# Designing a nanobody against a PadR family regulator

The target is a bacterial protein containing the N-terminal domain of a PadR transcription regulator.

Target sequence: MQRLTRTTTRTLVAFLEGPGSWRYGYDLMKAADISSGTLYPLLARLTDAGWLESRWEESELPGKPRRQLYRLTATGRVQARHALERAQESWLRPPRPREA

The site is largely helical. It includes target residues from R6 to E17, a patch from A31 to the loop residue D33, and a stretch from R81 to L92.

The binder is a nanobody of 118 residues, numbered sequentially rather than by an antibody scheme.

Starting sequence: QVQLQESGGGLVQPGGSLRLSCIASGRLLGIIMMGWFRQVPGKERTFVSGISWSLRTTYYVNSVKGRFTISRDRAKNTVYLQMNSLKPEDTAVYYCAALSVAGDSDYWGQGTQVTVSS

All structures and binding outcomes here come from computation, not experiment. Each design modifies the template, meaning the best sequence so far.

## G to M at position 30, A to N at 102, G to T at 103, D to T at 106

Predicted binding is improved. In CDR1, M30 packs against target R10, which glycine only grazed. In CDR3, N102 hydrogen-bonds to that arginine, T103 brushes target R6, and T106 packs and hydrogen-bonds with target W91. These gains may outweigh losses at binder L29 and D104, though no single replacement can be credited. This becomes the template.

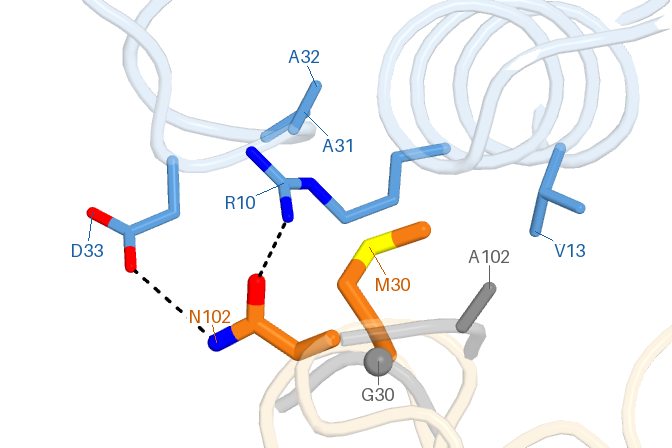
Replacements at binder positions 30 and 102 near target R10, with the old binder laid onto the new pose, old side chains gray, new ones orange and target residues blue. Dashes in these pictures mark polar contacts in a single prediction; the description keeps to bonds found in a majority of the models.

## M to A at position 33

Predicted affinity decreases sharply, and no reliable pose emerges. Binder M33, in CDR1, lies against target Q88 and W91. Alanine is probably too short to fill that space, so the template keeps methionine.

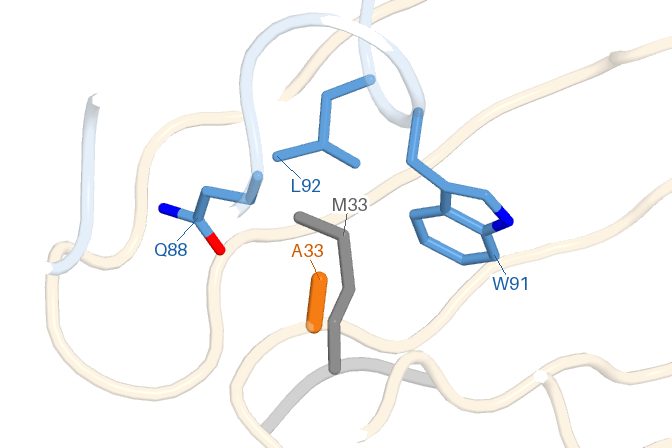
M to A at binder position 33, beside target Q88, W91 and L92.

## M to R at position 30, M to H at 33, G to I at 35, T to D at 103

The set is predicted to be very harmful, leaving the pose uncertain. Arginine could be repelled by target R10, while histidine and isoleucine alter the surface facing target W91. Their effects cannot be separated, and none is kept.

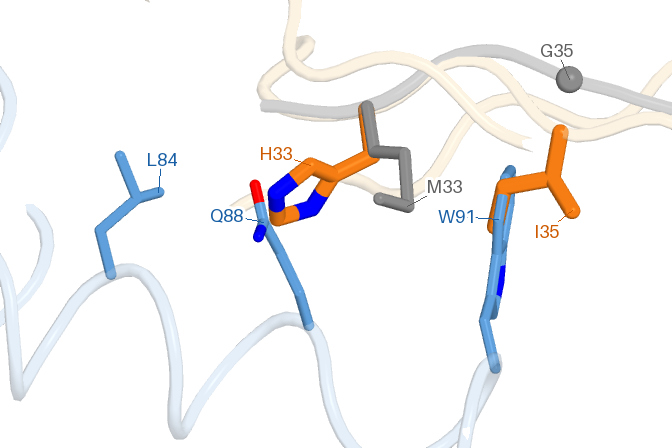
Binder H33 and I35 laid onto the earlier pose, near target L84, Q88 and W91.

## I to V at position 32, V to I at 101

The modelled interface improves. The smaller V32 in CDR1 gives up some packing but stays against target L84 and gains a backbone hydrogen bond to target Q88. In CDR3, I101 reaches target R10 and V13, where valine met T9 and R10. Binder D104 also regains its salt bridge with target R6. Both replacements enter the template.

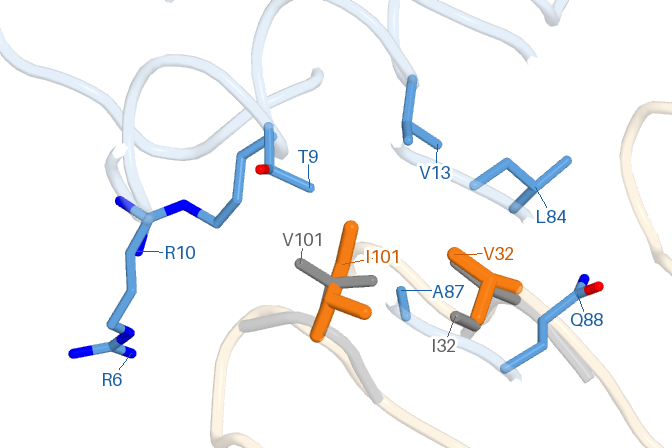
Replacements at binder positions 32 and 101, among target R10, V13, L84 and Q88.

## V to L at position 32, T to F at 106

Predicted binding is greatly reduced, with no dependable pose. Leucine may fit poorly against target L84, and phenylalanine lacks the hydroxyl that T106 offers target W91. The template stands.

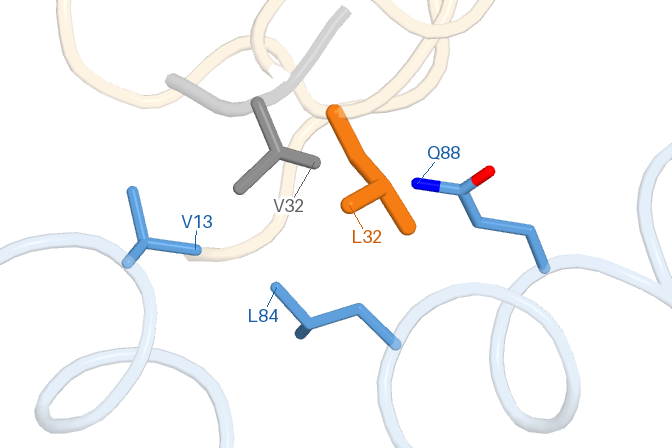
V to L at binder position 32, near target V13, L84 and Q88.

## S to I at position 54, L to S at 99

Predicted affinity decreases. In CDR2, I54 trades serine's hydrogen bond with target E17 for packing across target L16, E17 and L84. In CDR3, S99 still touches target W91 but offers less nonpolar surface. Binder R27 and N102 also lose polar contacts with target D33. The pair is dropped.

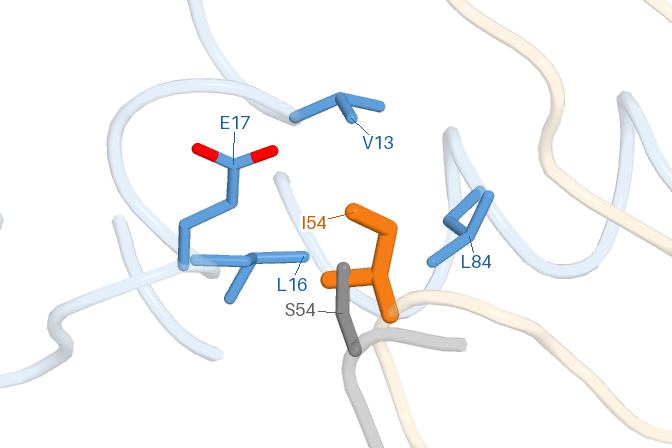
S to I at binder position 54, near target L16, E17 and L84.

## Y to G at position 59, D to Y at 104

The modelled interface deteriorates badly, and the binder cannot be placed with confidence. Glycine removes the CDR2 ring resting on target L92, while tyrosine removes the CDR3 charge paired with target R6. Either loss could matter, and neither replacement is retained.

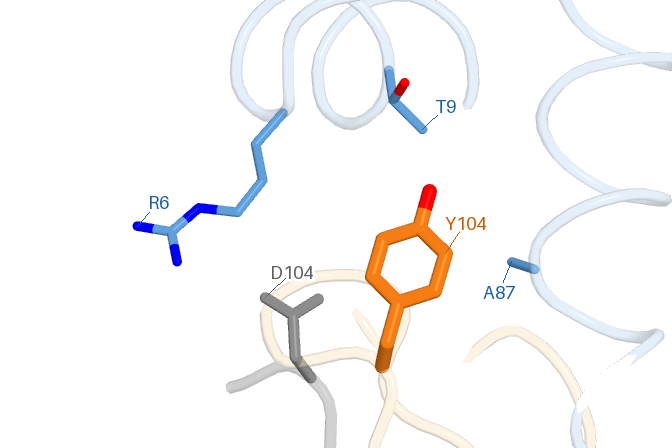
D to Y at binder position 104, near target R6, T9 and A87.

## S to I at position 54

Alone, this replacement is predicted to be helpful. I54 again packs against target L16, E17 and L84, suggesting that covering the two leucines is worth more than serine's hydrogen bond. Since the template is the same as before, the earlier setback points to serine at binder position 99, at least alongside I54. Isoleucine is carried forward.

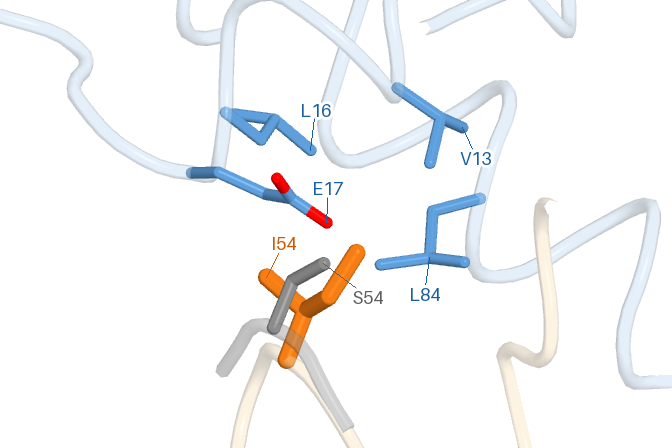
S to I at binder position 54, with target V13, L16, E17 and L84.

## L to S at position 29, M to I at 33, I to R at 51, L to Y at 99

Predicted affinity increases. Binder I33 preserves packing on target Q88 and W91, and Y99 sets an aromatic side chain against that tryptophan. R51 makes no lasting target contact. Position 29 leaves target D33 to graze E17, while neighbouring binder M30 gains packing on target A14 and E17 and a backbone hydrogen bond to E17. This shift in CDR1 may contribute. All four join the template.

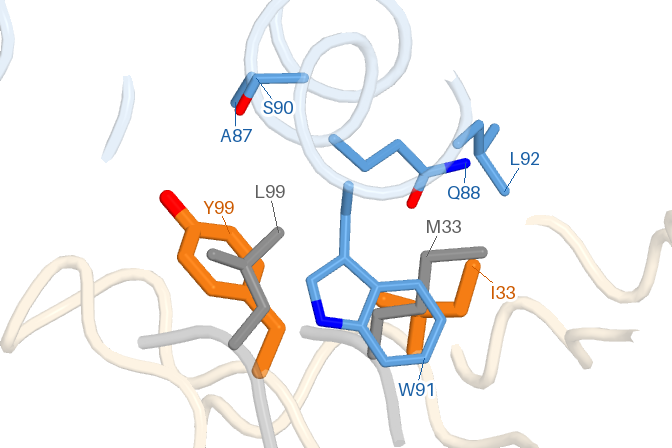
Binder replacements M to I at position 33 and L to Y at 99, around target Q88 and W91.

## R to K at position 27, S to T at 52

These conservative replacements are predicted to be harmful. Lysine loses arginine's faint contact with target K30, T52 keeps the hydrogen bond to target Q88, and packing on target E17 passes from binder M30 to I54. Such small differences do not clearly explain the result. The template stays.

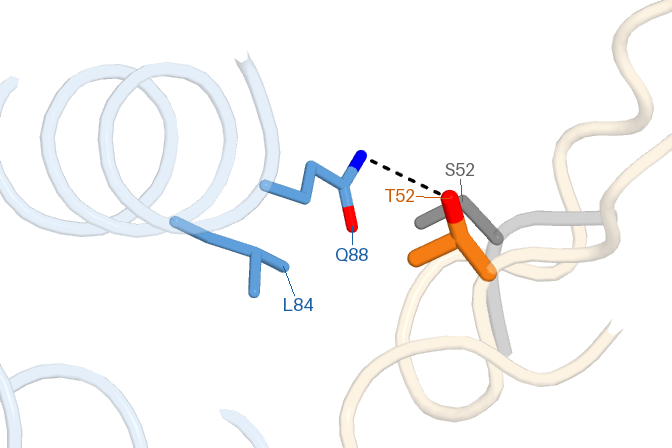
S to T at binder position 52, beside target L84 and Q88.

## S to K at position 29, M to W at 30, Y to M at 99, T to M at 106

Predicted binding is strongly reduced. Binder K29 merely brushes target K30 and A31. W30 meets target R10 and A32 but loses methionine's contacts with V13, A14 and E17. Both new methionines touch target W91, though the hydrogen bond from position 106 disappears. Binder V32 and I54 also leave target L84, suggesting a broadly disturbed fit. Nothing is kept.

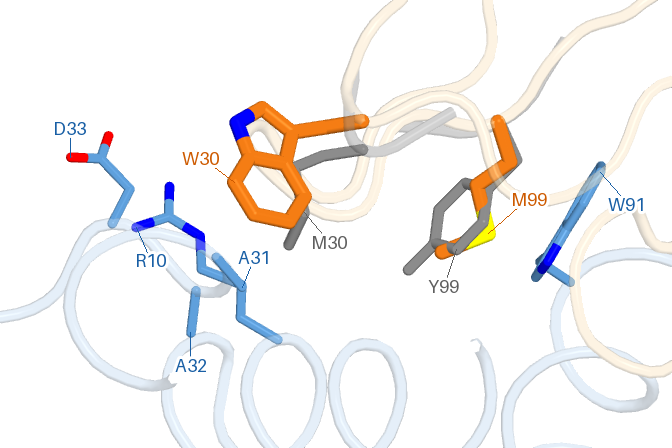
Binder replacements M to W at position 30 and Y to M at 99 near target R10, A32 and W91, with the old binder laid onto the new pose.

## M to V at position 30, I to V at 33, I to Y at 54, T to D at 106

Predicted affinity decreases steeply, and no credible pose remains. The valines shorten two packing side chains in CDR1, tyrosine may crowd target L16 and L84, and aspartate puts a charge beside target W91. The cause is unresolved, and the template is unchanged.

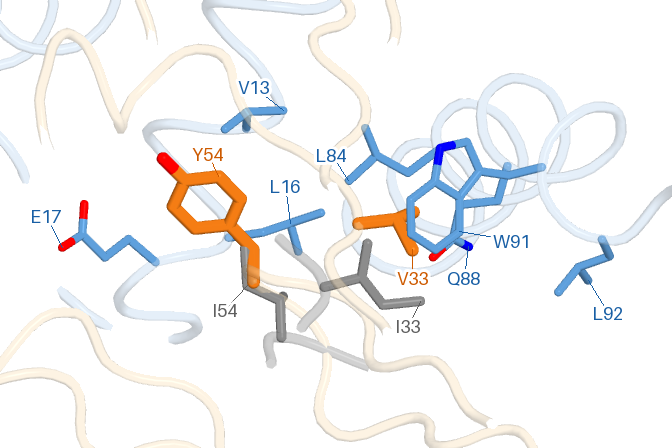
Binder replacements I to Y at position 54 and I to V at 33, near target L16, L84, Q88 and W91.

## W to L at position 53, R to G at 56

The modelled interface improves. Neither CDR2 position contacts the target steadily, before or after. Elsewhere, binder S29 gains a hydrogen bond to target E17 and Y59 packs on target E89, while F47 and I101 lose some packing. The effect is presumably indirect, perhaps through loop shape. This design becomes the template.

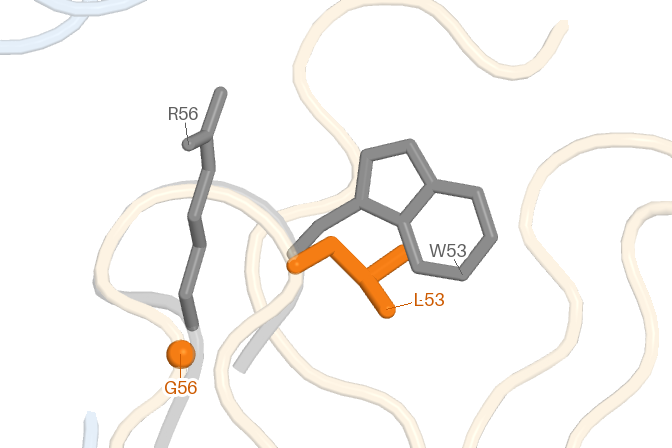
W to L at binder position 53 and R to G at 56, with no target residue close enough to draw.

## I to H at position 33, A to W at 98, N to L at 102, D to Y at 104

The modelled interface deteriorates severely. Binder H33 meets target L92 instead of Q88 and W91, and W98 finds no steady partner. L102 packs on target D33 but gives up asparagine's hydrogen bond to the target A31 backbone. Y104 touches target R6 without a salt bridge, and binder S29 and M30 lose target E17. Any of these losses may contribute, and the set is discarded.

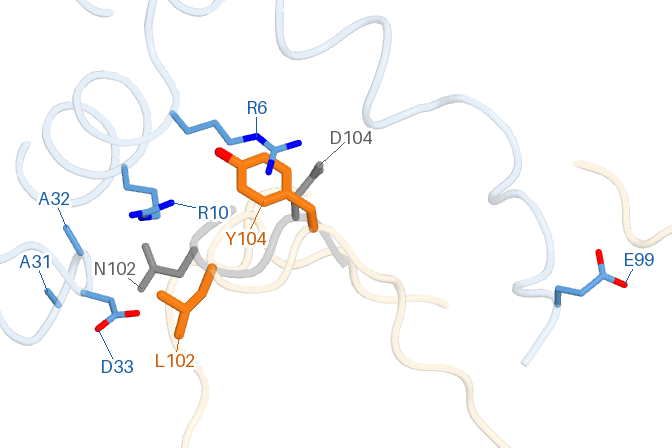
Binder replacements N to L at position 102 and D to Y at 104, near target R6, A31 and D33.

## M to Y at position 30

This replacement is predicted to be harmful. Binder M30 packs against target R10, V13, A14, E17 and A31, whereas tyrosine only hydrogen-bonds to the target K30 backbone. Binder S29, I54 and N102 lose contacts too. A flexible chain probably follows this surface better than a rigid ring, and methionine stays.

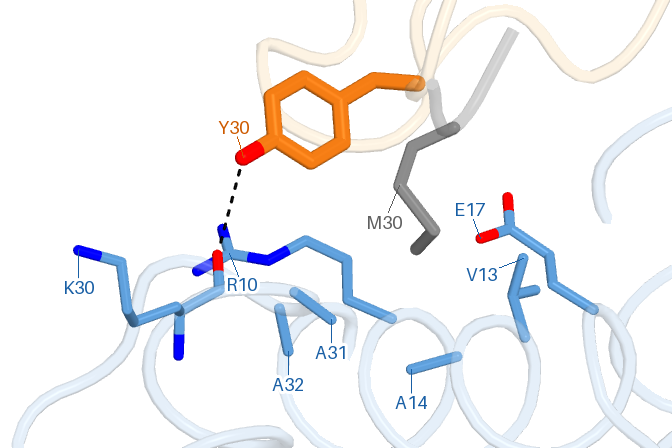
M to Y at binder position 30, among target R10, V13, A14, E17 and K30.

## S to I at position 29, I to T at 33, L to K at 55, T to M at 106

Predicted binding is much reduced, without a trustworthy pose. The hydroxyls facing target E17 and W91 are removed, and position 33 becomes smaller and more polar. Lysine replaces a CDR2 leucine packed against target R81, L84 and E85. No individual cause can be identified, and none of these is adopted.

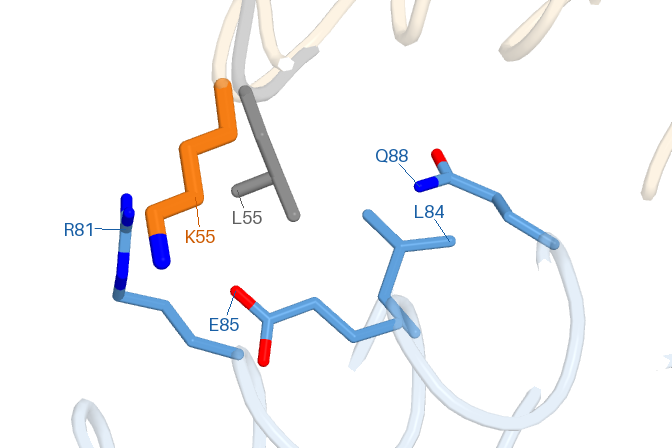
L to K at binder position 55, laid onto the earlier pose near target R81, L84 and E85.

## What this target wants from a binder

The best design is the template that introduced L53 and G56. Its predicted binding is greatly improved over the start, and its interface is modelled with confidence.

Final sequence: QVQLQESGGGLVQPGGSLRLSCIASGRLSMIVIMGWFRQVPGKERTFVSGRSLILGTTYYVNSVKGRFTISRDRAKNTVYLQMNSLKPEDTAVYYCAAYSINTDSTYWGQGTQVTVSS

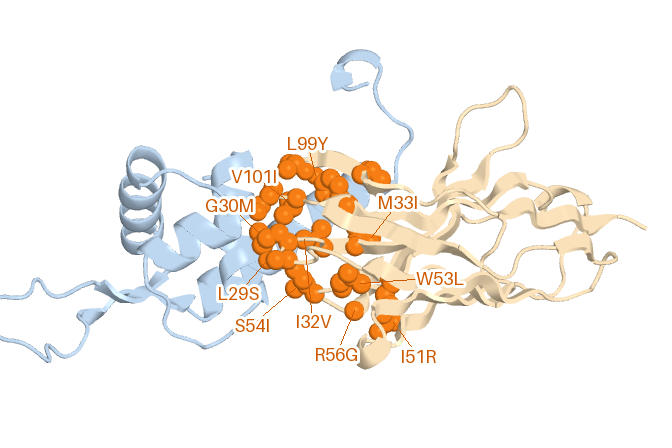
The final complex, with the target pale blue, the binder pale orange and side chains that differ from the start as orange spheres.

The predictions favor a largely nonpolar surround for target W91, supplied by binder I33, F37, A97 and Y99, with a hydrogen bond from T106. They also favor flexible methionine at binder position 30 and isoleucine at 54, against target L16 and L84. Single replacements support positions 30, 33 and 54 most directly. Binder V32, F47, L55, Y59 and I101 extend the packing.

The favored polar contacts pair binder S29 with target E17, binder S52 and Y59 with target Q88, binder N102 with the target A31 backbone, and binder D104 with target R6.

The predictions argue against alanine at binder position 33, tyrosine at 30 and probably serine at 99. Removing the charge at 104 or the hydroxyl of T106 also looks risky, although those replacements appear only in combinations.